# A nanobody against a Pseudomonas phage tail assembly chaperone

The surface covered by the nanobody consisted of two helical stretches and the loop between them, with exposed hydrophobic side chains set among charged ones. It belonged to a phage tail assembly chaperone from Pseudomonas, possibly a single domain of that protein.

Target sequence: MVARPSLNISLISALTVSTAEASARKAEAIERAWRSKMLESTQWLVIRDNEEMDMGEGTTLSAEQFKELLAYRQGLRDWPSTADFPNAEYRPVEPGWLEPVLQEHK

Starting nanobody: QVQLVESGGGLVQAGGSLRLSCAASGSTDSIELIGWYRQAPGKQRDFLAVIFNDGDKFYADSVKGRFTISRDNAKNTAYLQMNSLKVEDTAVYYCAADTNTGTRRRYWGQGTQVTVSS

This is the structural model for those sequences.
Amino acid sequence: MVARPSLNISLISALTVSTAEASARKAEAIERAWRSKMLESTQWLVIRDNEEMDMGEGTTLSAEQFKELLAYRQGLRDWPSTADFPNAEYRPVEPGWLEPVLQEHK
Amino acid sequence: QVQLVESGGGLVQAGGSLRLSCAASGSTDSIELIGWYRQAPGKQRDFLAVIFNDGDKFYADSVKGRFTISRDNAKNTAYLQMNSLKVEDTAVYYCAADTNTGTRRRYWGQGTQVTVSS
Repeated sequence: MVARPSLNISLISALTVSTAEASARKAEAIERAWRSKMLESTQWLVIRDNEEMDMGEGTTLSAEQFKELLAYRQGLRDWPSTADFPNAEYRPVEPGWLEPVLQEHK
Repeated sequence: QVQLVESGGGLVQAGGSLRLSCAASGSTDSIELIGWYRQAPGKQRDFLAVIFNDGDKFYADSVKGRFTISRDNAKNTAYLQMNSLKVEDTAVYYCAADTNTGTRRRYWGQGTQVTVSS
């Protein structure tokens, strides 16, 4: 009988865990970068609303849209602390009006 | 036309607590939200917290977990409960009310001084 080296089940398990940990760190980095980009890209809306309120001639966003913006940005700030982080399927949901507004801002 | 009066400011030691009040009068039915802001000498006015008519609340990161905004609808009064105060919290605190009668407007209170000593 030809002796064969036994497959080390403990070594395979350790490599599998190490690979899963590397994938999780990569996903976390992606989600943190996405979060930062969204906070940065929406900040001008907060600034504009404040400036419009200071001018006293009305605002572009309705009160409901402003509240939705604050809720979305709060969701972004809290994202790294949630149980579902960093699973992109469970990102905070943006208001439906936001994407068109960001596109027209360009 | 809305008038706002803050109260409850004062001197408190670091680690202490203080509760600010913002009493609204006038055309209060048009108020959609009440917010708290602060301004330290030589700095811009910073947003702290806001409460909407439906009770939804939002906080600045710098105060989340330490400050709590609330509202007593019967008294047309909003409160800011400030816990675990730091010297960096020293500022004049302002409340503001946003109204909507066809045009959104913001009305400010006079401010109340909060001083946190070490």

All structures and binding effects described here were computed, and none was tested experimentally. Residues are numbered sequentially along each chain, not by an antibody convention.

Initially, the binder's CDR2 lay along the target helix bearing K67, L70, A71 and Q74, while CDR3 reached target D49, N50, M53 and the loop around T59. Each round made replacements in the current lead, the best binder up to that point.

## CDR3 and the surface around target M53

Round 1 introduced D98->R and R105->K in CDR3. D98 had packed against target M53, which R105 only grazed. The pair was a predicted gain for binding and became the current lead. R98 formed a salt bridge with target D49 and packed against M53 and F66, while K105 made no steady contact. Binder R104 gave up its own bridge to D49, and binder E32, Y37 and R45 gained contacts. Exchanging a negative charge for a long, positive side chain probably suited this acidic, partly hydrophobic site, although the two replacements were not separated.

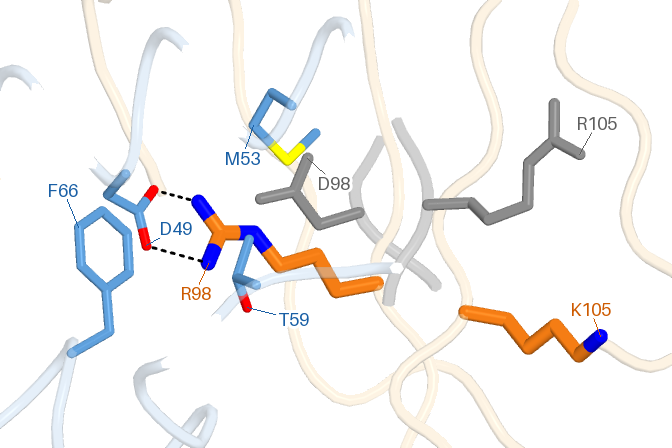
D98->R and R105->K near target D49, M53, T59 and F66, with old side chains gray, new ones orange and target residues blue. Each close-up shows one of several predicted models, with close polar atoms joined by dashes; the discussion ignores those that don't recur across predictions.

## CDR1, CDR2 and their neighbors

Round 2 combined E32->I in CDR1 with F52->A in CDR2. E32 had rested on target A63, and F52 on F66 and K67. Modeling placed the variant far below the current lead. It had no reliable docked position, so its contacts could not explain the result.

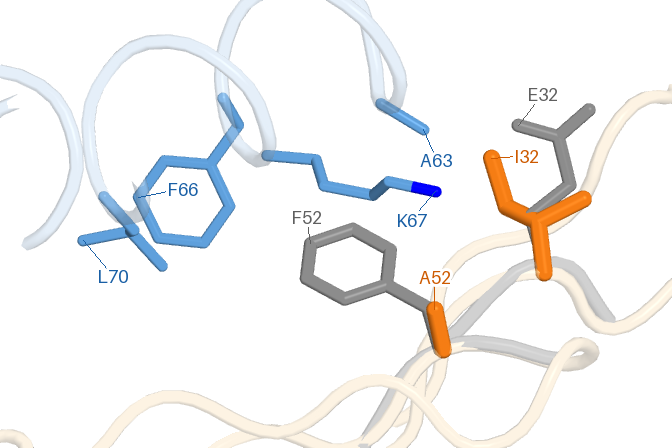
F52->A and E32->I, overlaid on the earlier design's pose, beside target A63, F66, K67 and L70.

Round 3 tried F52->Y and R98->K, changing the ring against target F66 and K67 and the partner of target D49. Adding these replacements was expected to make binding much weaker. No convincing complex emerged. Both looked conservative, but tyrosine adds a hydroxyl that needs accommodating, and lysine lacks arginine's broad hydrogen-bonding tip. Either might have mattered.

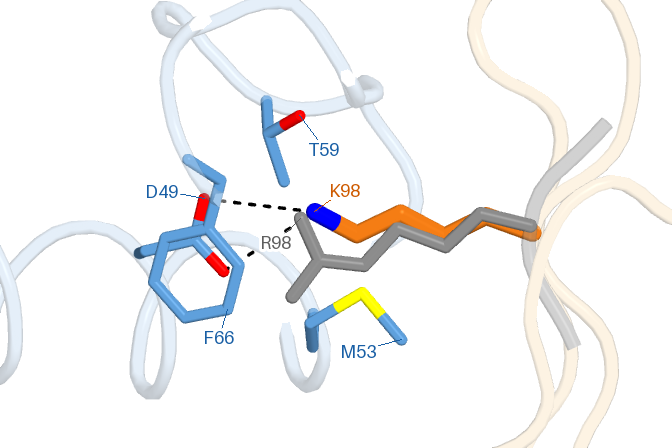
R98->K with target D49, M53, T59 and F66.

Round 4 made D54->Y and Y59->E in CDR2. Binder D54 had formed a salt bridge with target K67, while Y59 brushed target R77. Predicted affinity fell sharply, and the binding geometry became uncertain. Tyrosine could not preserve the charge pairing with K67, a plausible cause of the loss.

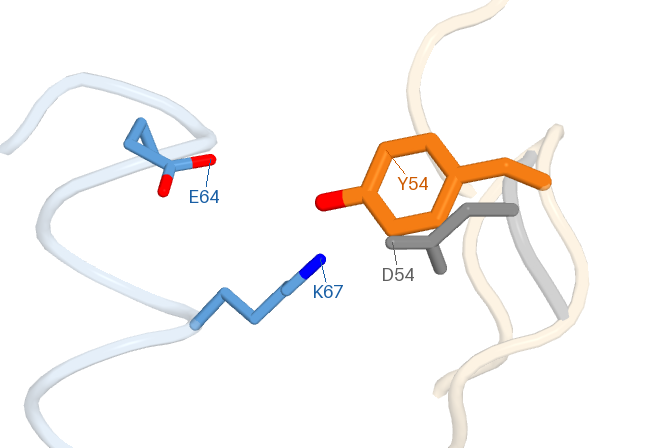
D54->Y, overlaid on the earlier design's pose, near target E64 and K67.

Round 5 brought together T28->I and E32->I in CDR1 and R106->G in CDR3. T28 had no steady contact, and E32 touched target A63. R106 packed against target M53 and M55 and hydrogen-bonded to their backbones. The computed verdict was better, and this became the current lead.

I28 remained unengaged, I32 packed on A63, and G106 scarcely reached M53. New hydrogen bonds appeared in the framework, from binder R45 to target D54 and from the backbone of binder F47 to target N50. Removing the bulky arginine may have let the framework settle closer, and isoleucine may have suited the nonpolar A63, but neither effect was isolated.

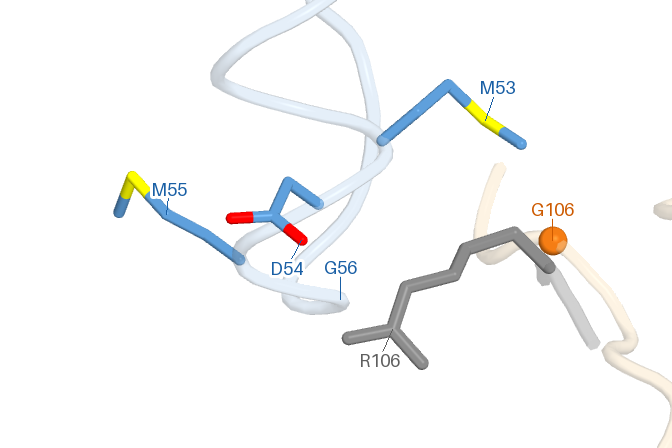
R106->G beside target M53, D54, M55 and G56.

## The target helix from F66 to Q74 and the sites beside it

Round 6 introduced L33->N, D56->Y and F58->V. L33 had packed on target F66, D56 had paired with target K67, and F58 had covered target L70, A71 and Q74. The combination was a large predicted loss for binding, with no dependable pose. It made a hydrophobic residue polar, removed a charge and shrank a ring, any of which could have hurt.

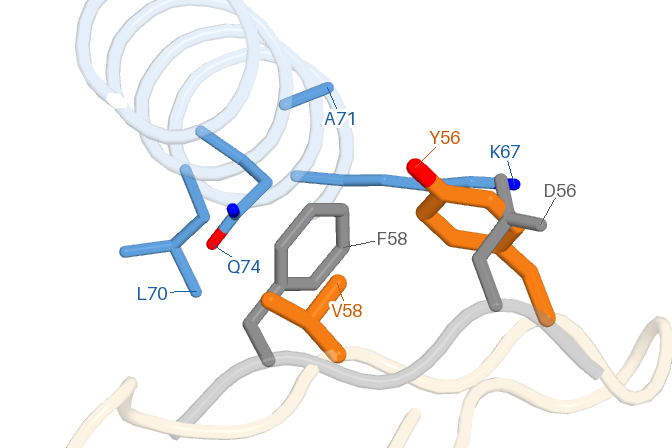
F58->V and D56->Y with target K67, L70, A71 and Q74.

Round 7 paired F58->I, again at the ring on the target helix, with T103->H, where CDR3 grazed target G58. The calculation put this variant far below the current lead. I58 kept L70 and A71 but no longer reached Q74, and H103 remained marginal. Binder Y37 lost target M53, and R45 lost its hydrogen bonds to target D54. A shorter, branched side chain probably covered the helix less well than a flat ring.

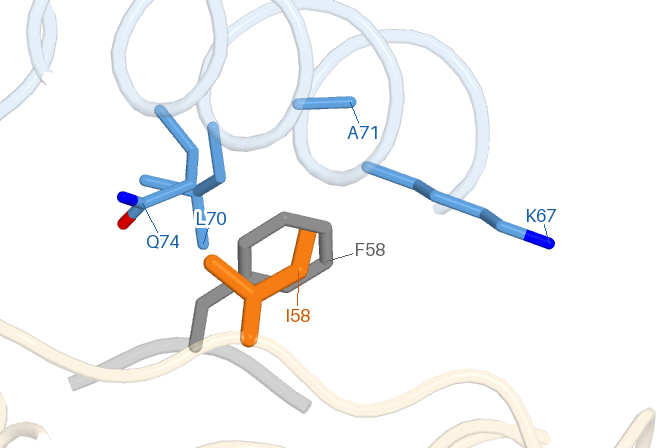
F58->I against target K67, L70, A71 and Q74.

Round 8 made F52->Y, F58->L and R98->E. The phenylalanines had contacted target K67 and the L70 patch, respectively. In this lead, R98 bridged to target D49, packed among M53, T59, A63 and F66, and hydrogen-bonded to T59 and the L61 backbone. These replacements were expected to weaken binding greatly, and no trustworthy pose was found. Glutamate near D49 would turn attraction into repulsion, though both ring changes may have contributed.

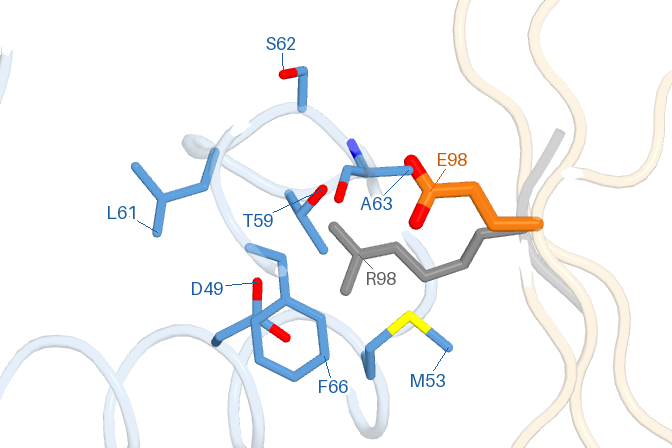
R98->E, overlaid on the earlier design's pose, among target D49, M53, T59, L61, S62, A63 and F66.

Round 9 tested L33->F, F58->Y and R98->K, whose original residues touched target F66, the L70 patch and the D49 site, respectively. Predicted affinity went down. F33 contacted A63 instead of F66, and Y58 packed on K67, L70 and A71 but missed Q74. K98 retained only a hydrogen bond to T59, suggesting that positive charge alone could not reproduce arginine's reach and shape.

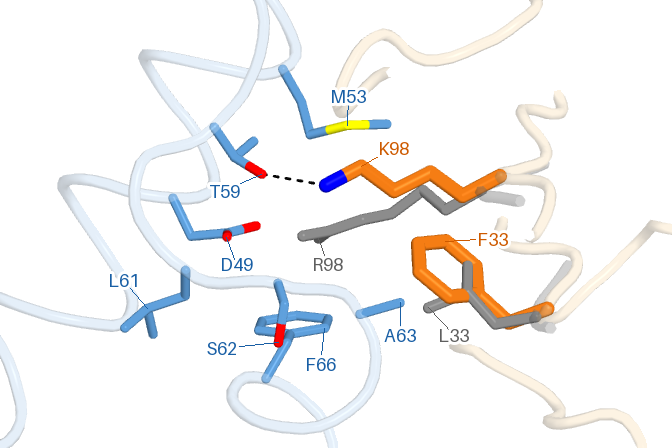
R98->K and L33->F with target D49, M53, T59, L61, S62, A63 and F66.

Round 10 combined F58->L with A96->L. F58 had spanned target L70, A71 and Q74, while A96 in CDR3 lay just within reach of target M53. The modeled verdict was far worse, and the binder could not be placed with confidence. Leucine at 58 may have covered too little of the helix, or leucine at 96 may have crowded its surroundings.

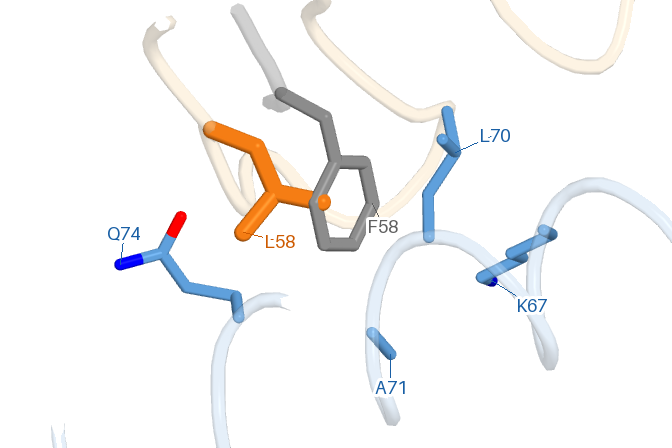
F58->L beside target K67, L70, A71 and Q74.

## The target loop and its flanking helices

Round 11 introduced Y59->Q, R104->H and K105->Q. Y59 had brushed target R77, and K105 had packed on target E57. R104 had hydrogen-bonded to the backbones of target T59 and T60 and packed on L61 and S62. The set was a predicted loss for binding. H104 still contacted T59 and S62 but lost T60 and L61, while both glutamines touched the target only lightly. Shorter, largely uncharged CDR3 side chains probably held this acidic loop less well.

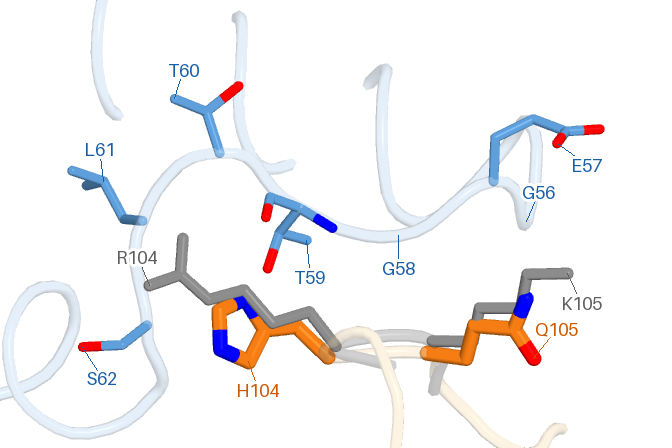
R104->H and K105->Q along the target loop from G56 to S62.

Round 12 made R98->F and G106->R, replacing the partner of target D49 and restoring the original arginine where glycine grazed target M53. Modeling ranked the variant far below the current lead and gave no reliable pose. Phenylalanine could supply neither the salt bridge nor the side-chain hydrogen bonds of R98, and renewed bulk at 106 may have obstructed the framework's approach.

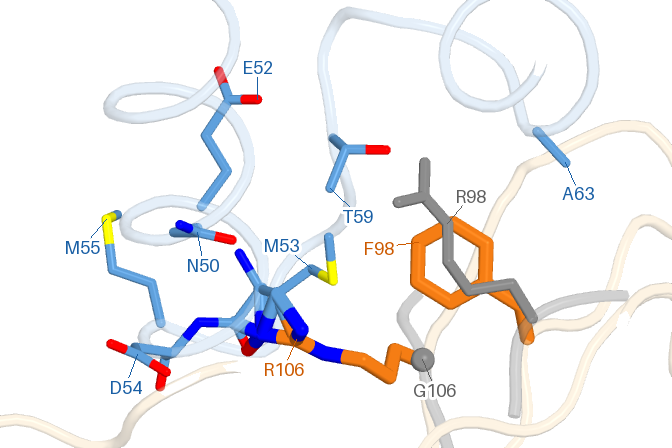
R98->F and G106->R near target N50, E52, M53, D54, M55, T59 and A63.

Round 13 tried D56->E and F58->T. D56 had formed a salt bridge with target K67, next to the F58 ring on target L70, A71 and Q74. Adding the pair was expected to make binding much weaker. E56 kept the charge but only skimmed K67 and A71, and T58 packed on L70 alone. Binder K64 also lost its hydrogen bond to target Q74. A small, polar residue at 58 probably left too much of the helix uncovered.

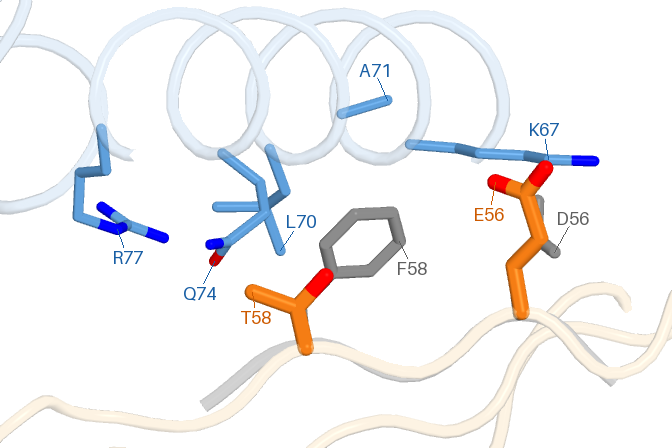
F58->T and D56->E with target K67, L70, A71, Q74 and R77.

Round 14 introduced R104->V and K105->N, at the residues lying along target T59 to S62 and against E57. Predicted affinity declined. V104 merely grazed target G56, although N105 packed on G58 and hydrogen-bonded to T59. The Y37 contact and the R45 bonds to target D54 also disappeared. As in round 11, shortening and neutralizing this pair seemed to disturb both the loop contact and the framework's fit.

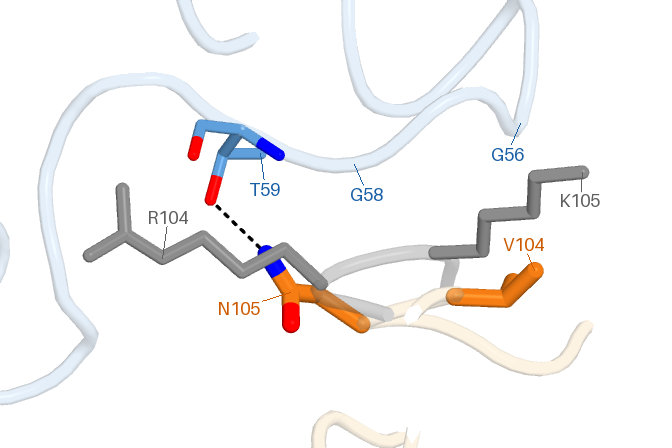
R104->V and K105->N near target G56, G58 and T59, with the old binder overlaid on the new pose.

## The CDR contacts around target A63 and K67

Round 15 made I32->Q and L33->I in CDR1, where I32 had packed on target A63 and L33 on target F66. The computed verdict was worse. Both new residues contacted A63, and position 33 no longer reached F66. The same Y37 and R45 contacts were lost again. Since phenylalanine at 33 had also missed F66, leucine's particular shape may have mattered more than hydrophobicity alone.

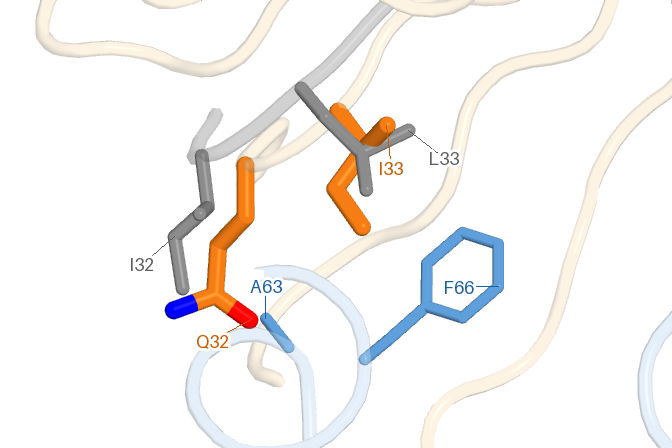
L33->I and I32->Q beside target A63 and F66.

Round 16 combined F52->A with T103->S. F52 had packed on target K67, and T103 had grazed target G58. The pair was a predicted gain for binding and became the current lead. A52 still touched K67, and S103 stayed marginal. Binder D56 lost its salt bridge to K67, but I32 gained target E64, and L33 gained A63 and K67. Removing the ring may have let CDR1 lie closer to the helix. F52->A had fared very differently in round 2, so its effect probably depended on the surrounding sequence.

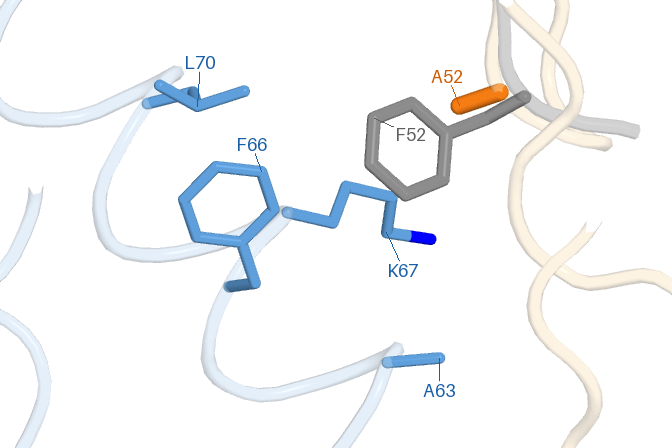
F52->A with target A63, F66, K67 and L70.

## What the target surface favored

The round 16 design was the best overall. It carried T28->I, E32->I, F52->A, D98->R, T103->S, R105->K and R106->G, had a confidently modeled interface, and was predicted to bind far better than the starting nanobody.

Final nanobody: QVQLVESGGGLVQAGGSLRLSCAASGSIDSIILIGWYRQAPGKQRDFLAVIANDGDKFYADSVKGRFTISRDNAKNTAYLQMNSLKVEDTAVYYCAARTNTGSRKGYWGQGTQVTVSS

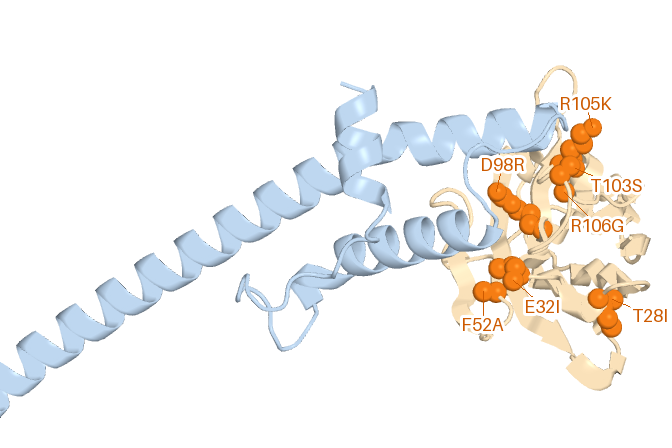
The final complex, with the target pale blue, the binder pale orange and side chains that differ from the start as orange spheres.

The predictions favored arginine at binder position 98, pairing with target D49 while packing on M53 and F66, and phenylalanine at 58, covering target L70, A71 and Q74. They also favored hydrophobic I32 and L33 around target A63 and F66, an acidic binder D54 facing target K67, and long, basic R104 and K105 along the target loop.

Small residues at 52 and 106 suited the final arrangement, in which framework Y37 and W108 packed on target M53 and R45 held target D54. Those R45 hydrogen bonds vanished in every lower-ranked variant after round 5 that retained a reliable pose.

Because replacements always came in groups, each preference remained an inference. On that evidence, the predictions argued against lysine, glutamate or phenylalanine at 98, shrinking or hydroxylating the ring at 58, replacing L33, and stripping length and charge from 104 and 105.